# Reading the interface of a minibinder for NfuA

The target is the Fe/S biogenesis protein NfuA from Tautonia, possibly a single domain of it.

Target sequence: MSQPDPCTSSGPGPDLRARIEEVLDQSVRPELRADGGDVELVGIDDDCIVQIRLSGACQGCSSAAIALTFQIEATVKDRIPEVRFLEPVP

Starting binder sequence: SSIKEEALEILEEGKEIAEEMPDDEEVRIVLKGIEQTIEEVEENSDNETLLKIILKRAKMIKAIAEEKAAAR

A model of the two together, with the target as the first chain:
Amino acid sequence: MSQPDPCTSSGPGPDLRARIEEVLDQSVRPELRADGGDVELVGIDDDCIVQIRLSGACQGCSSAAIALTFQIEATVKDRIPEVRFLEPVP
Amino acid sequence: SSIKEEALEILEEGKEIAEEMPDDEEVRIVLKGIEQTIEEVEENSDNETLLKIILKRAKMIKAIAEEKAAAR
Repeated sequence: MSQPDPCTSSGPGPDLRARIEEVLDQSVRPELRADGGDVELVGIDDDCIVQIRLSGACQGCSSAAIALTFQIEATVKDRIPEVRFLEPVP
Repeated sequence: SSIKEEALEILEEGKEIAEEMPDDEEVRIVLKGIEQTIEEVEENSDNETLLKIILKRAKMIKAIAEEKAAAR
């Protein structure tokens, strides 16, 4: 009886990557670059889990990088609710 | 399923750790991540592929809480 989850029915739509890049450019990258870091959108899987790579002062998969990933996730999900999670990759 | 039970146990452990820490921005982010992840487990309890991804996320969140607690 449940309706299908839009994110799991066929993977991400063609516009999702562009929408995520726009949110990153507008709301995330300026703050990261001010601290000497940056973020790369690596990919989006079929469950709308977004892989990102942090670079510069915030790079790696340390606890600080993971906590920063959750901050970025909150920003992205506020604008793009079909995004499920962000996952940092090395 | 056992994947669901393991994920919930890990998330509850991380929540207990984080709730005992002083309230700051990183602690609030960890707690919010825990709460959202618990909701995803409950909403997707019959999707084992997604639950495996959620289990990995649960382990990462608990590790953050443990590291913050040890740093204080």

All structures and outcomes here come from computational prediction of the interface, not from measurement.

## Trial 1

Q: Do the binder mutations Leu50→Met, Ile54→Gln and Arg57→Tyr compromise binding?

A: No, predicted binding is about the same, but the pose changes. Originally, these helix 3 residues meet the target's Arg84, Phe85 and Phe70, and Arg57 forms a salt bridge with its Glu73. Now Tyr57 lies against target Cys58, Ser63, Ala64 and Leu68, while Met50 and Gln54 only graze the surface. The starting design remains the template, the best design so far, on which each trial builds.

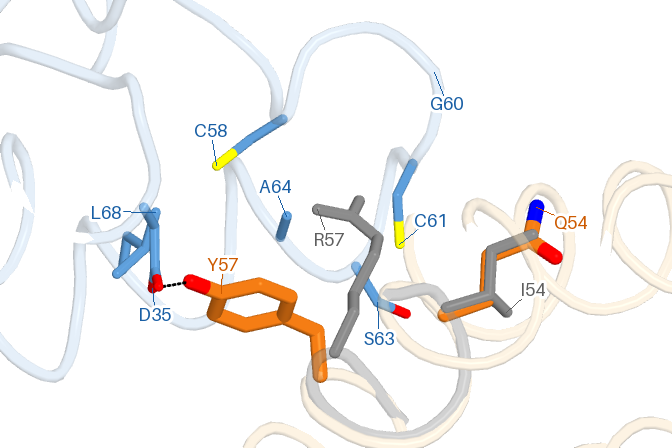
Arg57→Tyr and Ile54→Gln, with the old binder laid onto the new pose, showing old side chains in gray, new ones in orange and target residues, including Cys58, Ser63, Ala64 and Leu68, in blue. These views use one predicted model apiece and draw its polar contacts as dashes; the text counts only contacts that most of the models share.

## Trial 2

Q: Do Glu25→Arg and Ile54→Phe disrupt the binder's association with the target?

A: Yes, predicted association suffers, and the template stays. Glu25 only brushes target Gln71, whereas Ile54 rests on target Phe85. The variant cannot be placed reliably, so its contacts offer no explanation.

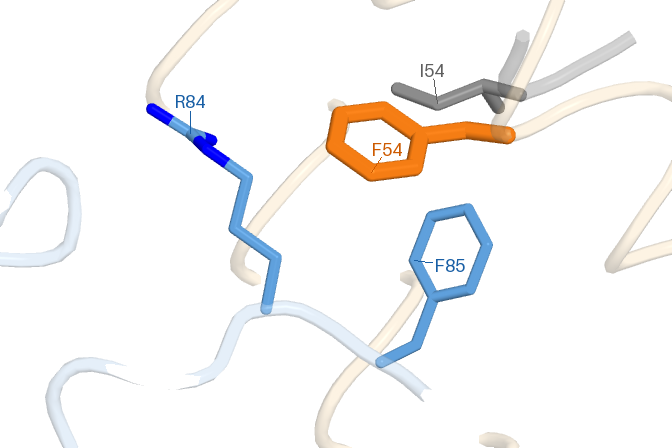
Ile54→Phe beside target Arg84 and Phe85.

## Trial 3

Q: Would Leu50→Asp hurt how this binder sticks?

A: Yes, it is predicted to hurt, so leucine stays. Leu50 lies against target Arg84, and with aspartate no dependable pose emerges. An acid might seem a good partner for arginine, but this spot probably suits a nonpolar side chain, and nearby target Asp47 could repel the new charge.

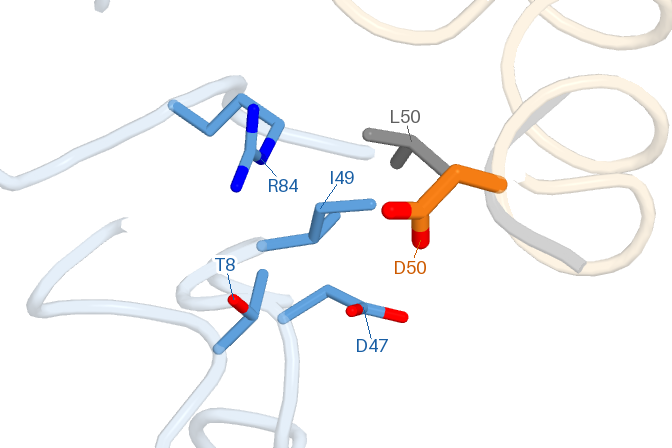
Leu50→Asp, laid onto the template's pose, with target Asp47, Ile49 and Arg84.

## Trial 4

Q: Is binding compromised by Leu50→Val, Arg57→Gln and Ile61→Leu?

A: Yes, modelled binding is weaker, and we keep the template. The original residues cover the target's Arg84, Phe85 and Phe70, while the variant's placement is uncertain. Glutamine cannot replace Arg57's salt bridge to target Glu73, a plausible cost, though any of these mutations could contribute.

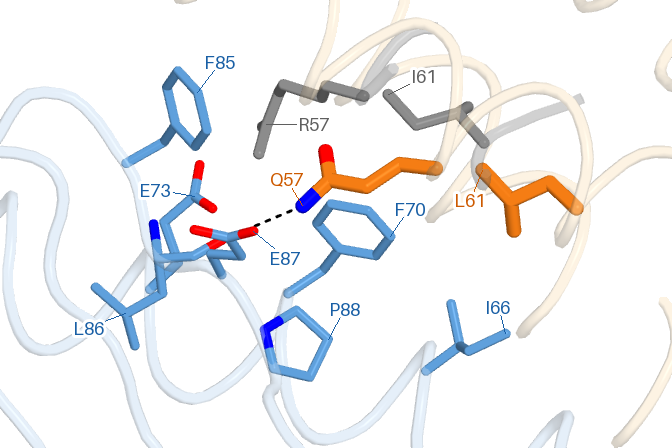
Arg57→Gln and Ile61→Leu near target Phe70, Glu73 and Phe85.

## Trial 5

Q: Do Glu9→Arg, Thr49→Ser and Ile53→Ala disrupt association?

A: No, predicted association is promoted, and this becomes the template. Position 9, on helix 1, makes no lasting target contact with either side chain. On helix 3, Ser49 begins to graze target Asp47, and Ala53 only skims target Ile49, against which isoleucine packed. Less bulk may let the helix settle more comfortably, but the gain belongs to the mutations as a group.

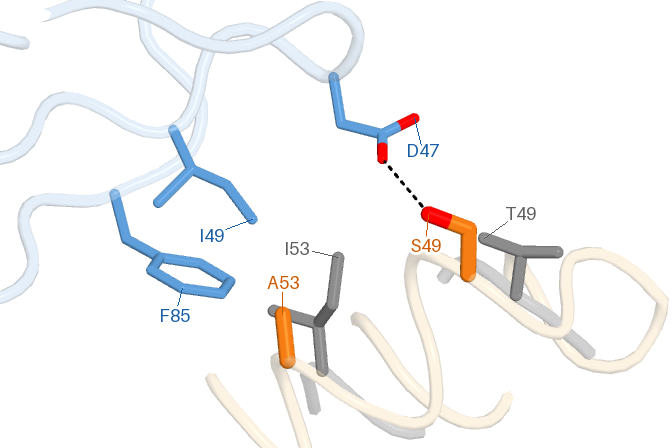
Ile53→Ala and Thr49→Ser with target Asp47, Ile49 and Phe85.

## Trial 6

Q: Would Gln36→Arg hurt the binder's hold on the target?

A: No, the prediction shows no real effect, and the template is unchanged. Gln36, on helix 2, hardly reaches target Glu73. Arginine ends up near the like charge of target Lys77, which may offset any attraction to that glutamate.

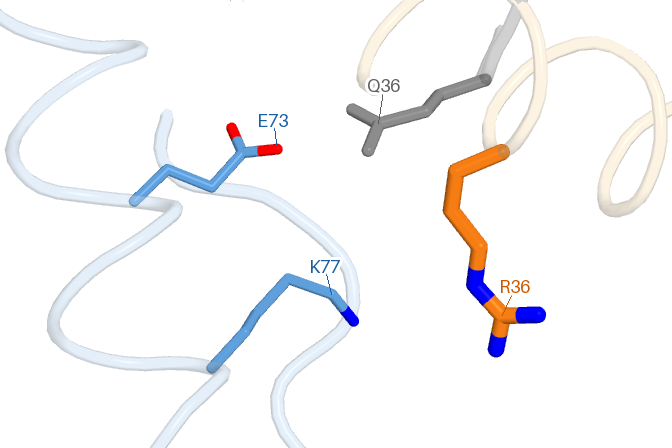
Gln36→Arg near target Glu73 and Lys77.

## Trial 7

Q: Do Glu40→Asn and Arg57→Lys compromise binding?

A: Yes, computed binding declines, so neither is kept. In the template, Glu40 forms a salt bridge with target Arg84, as Arg57 does with target Glu73. Asparagine has no charge, and lysine lacks the flat guanidinium group that suits aromatic neighbours. Either could matter, but the variant has no trustworthy pose to inspect.

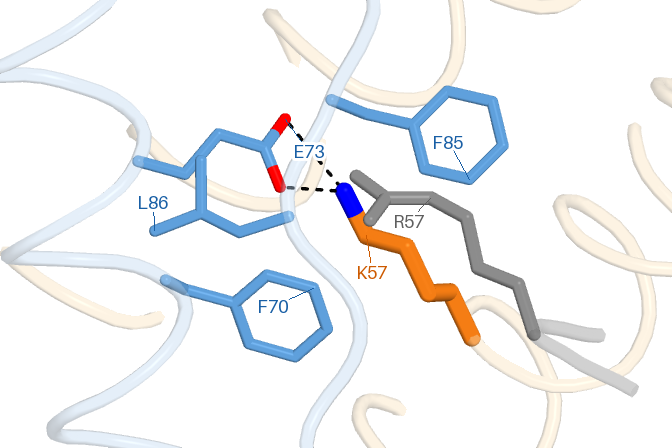
Arg57→Lys among target Phe70, Glu73, Phe85 and Leu86.

## Trial 8

Q: Is association disrupted by Ser49→Thr, Ala53→Met and Ala69→Lys?

A: Yes, association is predicted to weaken, and the template stands. Ser49 and Ala53 lightly touch target Asp47 and Ile49, respectively, while Ala69 has no regular partner. Methionine may be too bulky at position 53, although with several mutations and no clear docking arrangement this is conjecture.

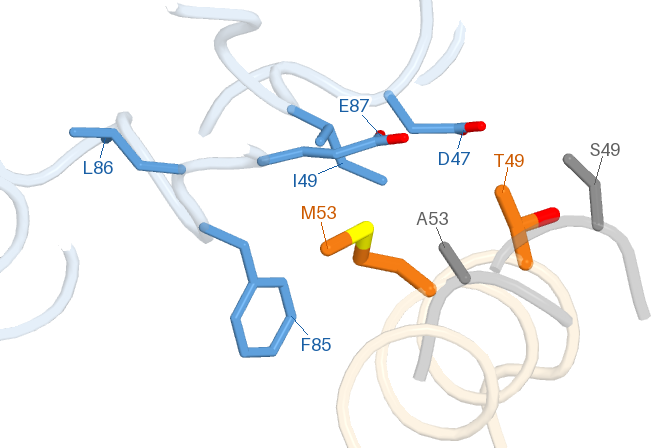
Ala53→Met and Ser49→Thr facing target Asp47, Ile49 and Phe85.

## Trial 9

Q: Would Ile61→Tyr hurt how the binder sticks?

A: Yes, it is expected to hurt, so isoleucine stays. Both side chains sit against target Phe70, and the contacts alone do not explain the loss. Perhaps the larger ring and its polar hydroxyl fit this hydrophobic spot less well.

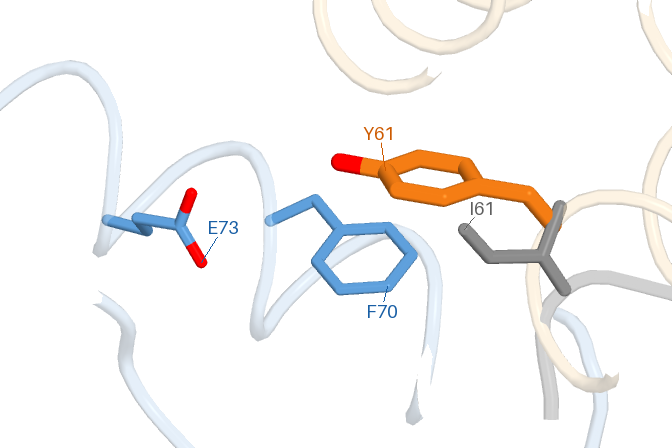
Ile61→Tyr beside target Phe70 and Glu73.

## Trial 10

Q: Does Glu67→Ile compromise binding?

A: No, predicted binding is intact, though without a gain the template stays. Glu67, near the end of helix 3, touches and hydrogen-bonds to target Ser63, whereas isoleucine finds no consistent partner. That hydrogen bond therefore seems to contribute little.

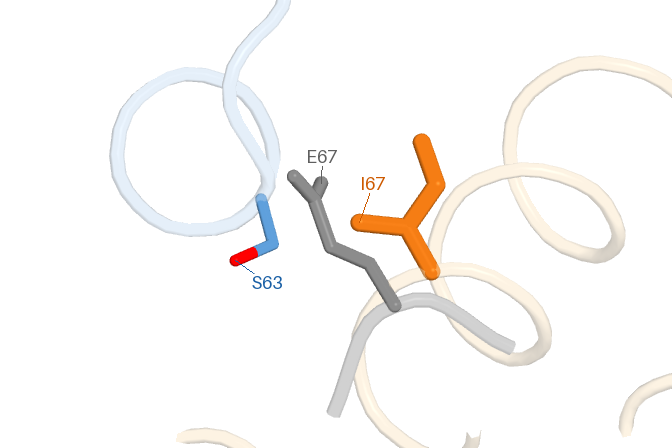
Glu67→Ile with target Ser63.

## Trial 11

Q: Do Ile29→Lys, Glu40→Tyr and Glu67→Asp disrupt association?

A: Yes, modelled association is severely disrupted, and none is carried forward. In the template, Ile29 nestles against target Phe70 and Gln71, Glu40 pairs with target Arg84, and Glu67 bonds to target Ser63. The variant yields no reliable pose. Putting a charge in a hydrophobic contact and removing a salt bridge are both plausible causes.

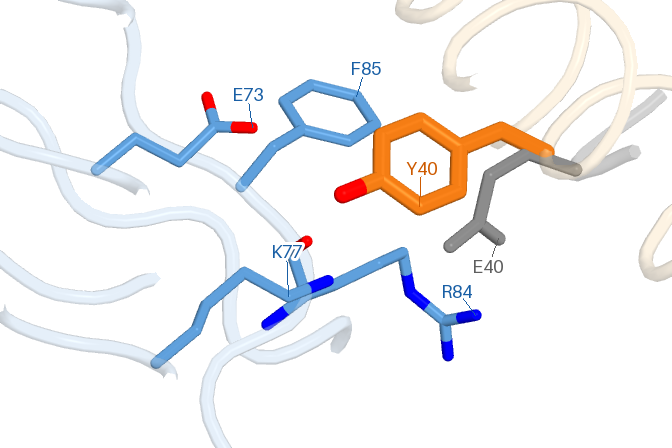
Glu40→Tyr, laid onto the template's pose, with target Glu73, Lys77, Arg84 and Phe85.

## Trial 12

Q: Would Ile54→Tyr and Lys56→Arg hurt the binder's grip?

A: No, they are actually predicted to help, and both enter the template. Tyr54 keeps the contact with target Phe85, and Arg56 keeps the packing and salt bridge with target Glu87. A ring may suit the phenylalanine, and a guanidinium group the carboxylate, but neither is tested alone.

Contacts also shift elsewhere. Binder Glu26 gains target Ala64, Ile29 gains target Ala67, and Glu40 trades target Arg84 for a salt bridge with target Lys77. Binder Glu67 loses its hydrogen bond to target Ser63.

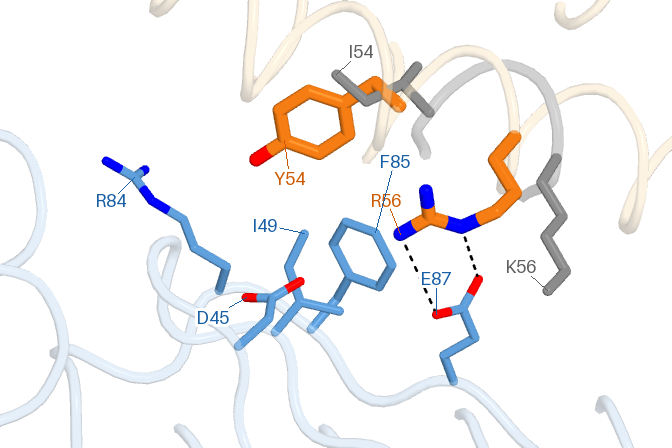
Lys56→Arg and Ile54→Tyr with target Arg84, Phe85 and Glu87.

## Trial 13

Q: Does Ala53→Val compromise binding?

A: Yes, predicted binding falls sharply, so alanine stays. In this template Ala53 sits against target Phe85, and valine reaches target Ile49 as well. However, binder Glu26 and Ile29 lose their packing against target Ala64 and Ala67, and Ser49 loses a hydrogen bond to target Asp47. The branched side chain probably acts as a wedge, adding local contact at the expense of the wider fit.

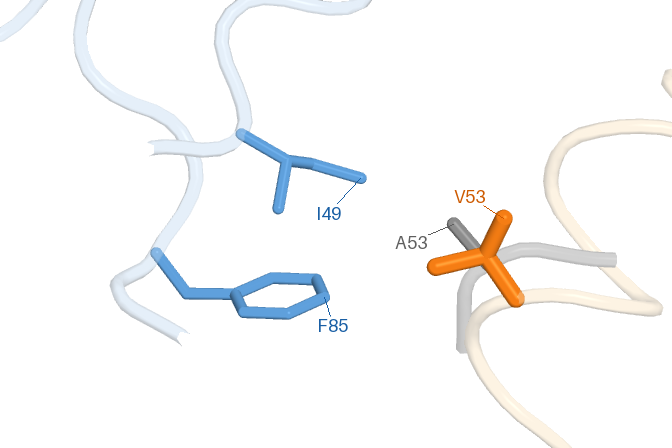
Ala53→Val beside target Ile49 and Phe85.

## Trial 14

Q: Does Ile64→Ala disrupt association?

A: No, computed association improves, making this the template. Ile64 contacts target Ser62, Ser63 and Ile66. Alanine gives up Ser63 but retains the others, and binder Glu67 now settles against target Ser62. A small, helix-favoring residue may let this end of helix 3 fit more closely.

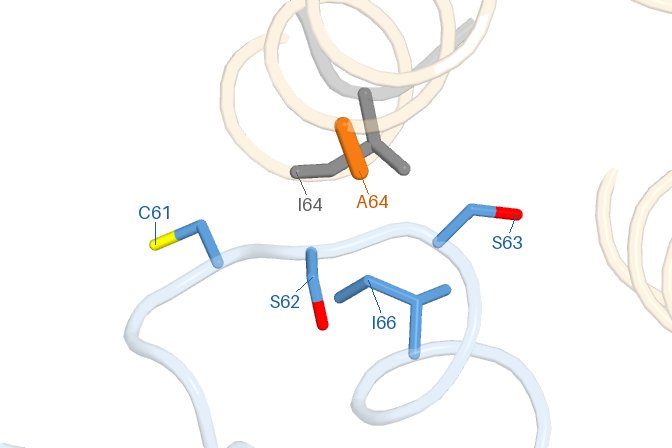
Ile64→Ala with target Cys61, Ser62, Ser63 and Ile66.

## Trial 15

Q: Would Glu67→Arg hurt how the binder sticks?

A: No, little effect is expected, and we retain the template. Glutamate leans on target Ser62, while arginine makes no persistent contact. With both isoleucine and a charge reversal tolerated, position 67 appears peripheral.

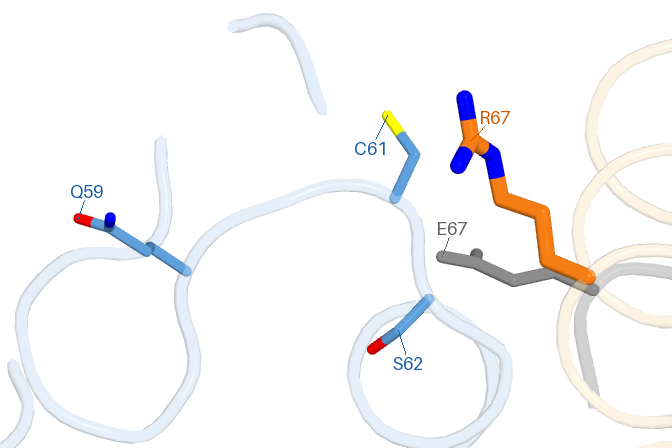
Glu67→Arg near target Gln59, Cys61 and Ser62.

## Trial 16

Q: Do Glu26→Asn and Arg57→Asn compromise binding?

A: Yes, binding is predicted to weaken, and both are dropped. Glu26 hydrogen-bonds to target Ser63 and the backbone of target Ala64, whereas Asn26 simply rests on target Ala67. Asn57 still touches the target's Phe85 but loses its Phe70, the Glu73 salt bridge and a hydrogen bond to the Leu86 backbone. The shorter, neutral side chains seem unable to maintain either network, and their separate costs are unknown.

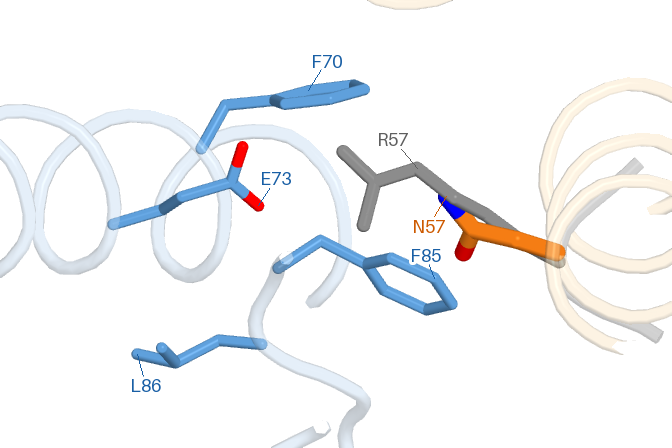
Arg57→Asn among target Phe70, Glu73, Phe85 and Leu86.

## Trial 17

Q: Do Glu26→Ala, Arg56→Phe and Glu67→Met disrupt association?

A: Yes, predicted association is far poorer, so the template holds. Ala26 loses the hydrogen bonds to target Ser63 and Ala64, Phe56 touches target Glu87 without a salt bridge, and Met67 still meets target Ser62. Binder Ser49 also loses its bond to target Asp47, and Ala53 its packing with target Phe85. Given the tolerance at position 67, the mutations at 26 and 56 are the likelier causes.

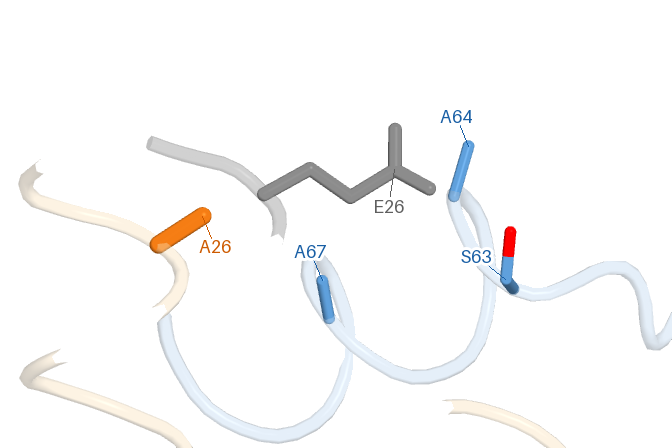
Glu26→Ala facing target Ser63, Ala64 and Ala67.

## Trial 18

Q: Would Asn44→Arg and Tyr54→Trp hurt the binder's hold?

A: Yes, they are predicted to hurt, and neither is adopted. Asn44 scarcely touches target Arg84, and arginine brings a like charge close to it. Trp54 keeps target Phe85 and adds Arg84, and binder Glu67 gains a bond to the backbone of target Ser63, but Ala53 loses its packing with Phe85. Repulsion, crowding or both may outweigh the new contacts.

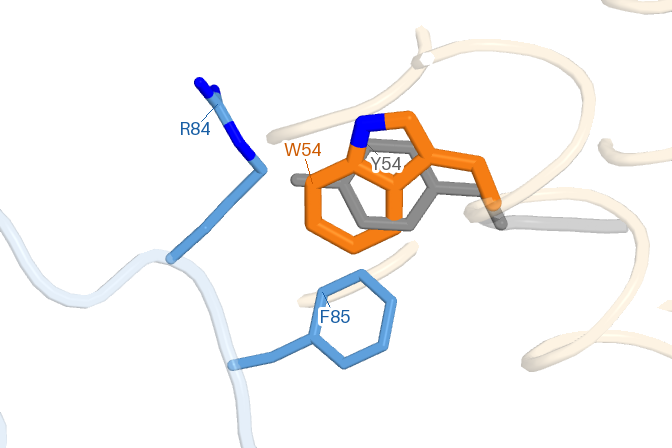
Tyr54→Trp beside target Arg84 and Phe85.

## Trial 19

Q: Does the binder mutation Ala63→Arg compromise binding?

A: No, modelled binding is essentially unchanged, and the template stays. Neither side chain engages the target consistently. Binder Glu67 slips away from target Ser62, again suggesting that this contact is dispensable.

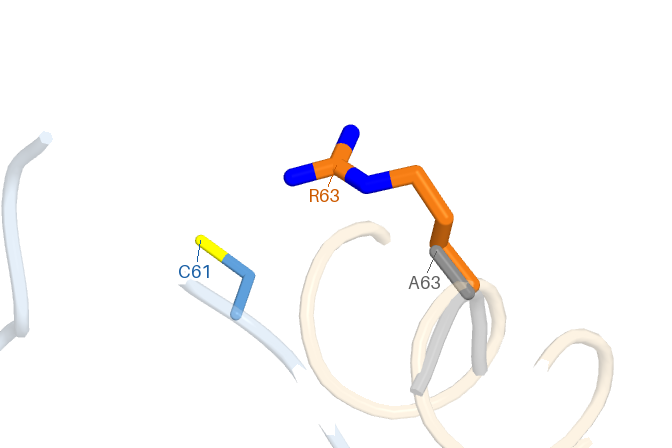
Ala63→Arg with target Cys61.

## What this target wants from a binder

The best design overall comes from trial 14 and is predicted to bind far better than the start, with a confidently modelled interface. It carries Glu9→Arg, Thr49→Ser, Ile53→Ala, Ile54→Tyr, Lys56→Arg and Ile64→Ala.

Final binder sequence: SSIKEEALRILEEGKEIAEEMPDDEEVRIVLKGIEQTIEEVEENSDNESLLKAYLRRAKMIKAAAEEKAAAR

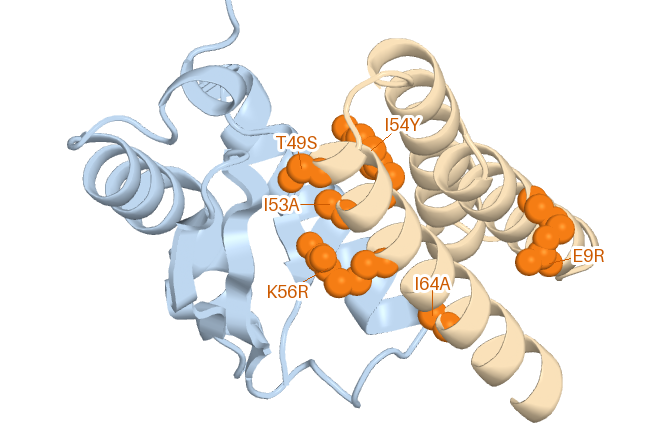
The whole final complex, with the target pale blue, the binder pale orange and the side chains that differ from the start as orange spheres.

The predictions favor a binder whose helices 2 and 3 cover the target's Phe70 and Phe85. Binder Ile29 and Ile61 supply aliphatic packing for the former, Ala53 and Tyr54 meet the latter, and Met60 lies against target Cys61, Ile66 and Pro88. The clearest evidence comes from single mutations, which favor small alanines at 53 and 64, leucine over aspartate at 50, and isoleucine over tyrosine at 61.

Around this core, the favored design matches polar partners: binder Arg57 with target Glu73 and the Leu86 backbone, Arg56 with target Glu87, Glu40 with target Lys77, and Glu26 with target Ser63 and Ala64. These positions change only alongside others, so their individual worth is less certain. Every variant lacking Arg57 does worse, apart from one that adopts a different pose.

The predictions argue against extra bulk at 53, 61 and 64, against stripping away those polar partners, and, more tentatively, against a charge at 29 or a positive one at 44. The substitutions tried alone at binder positions 36, 63 and 67 make little difference to predicted binding.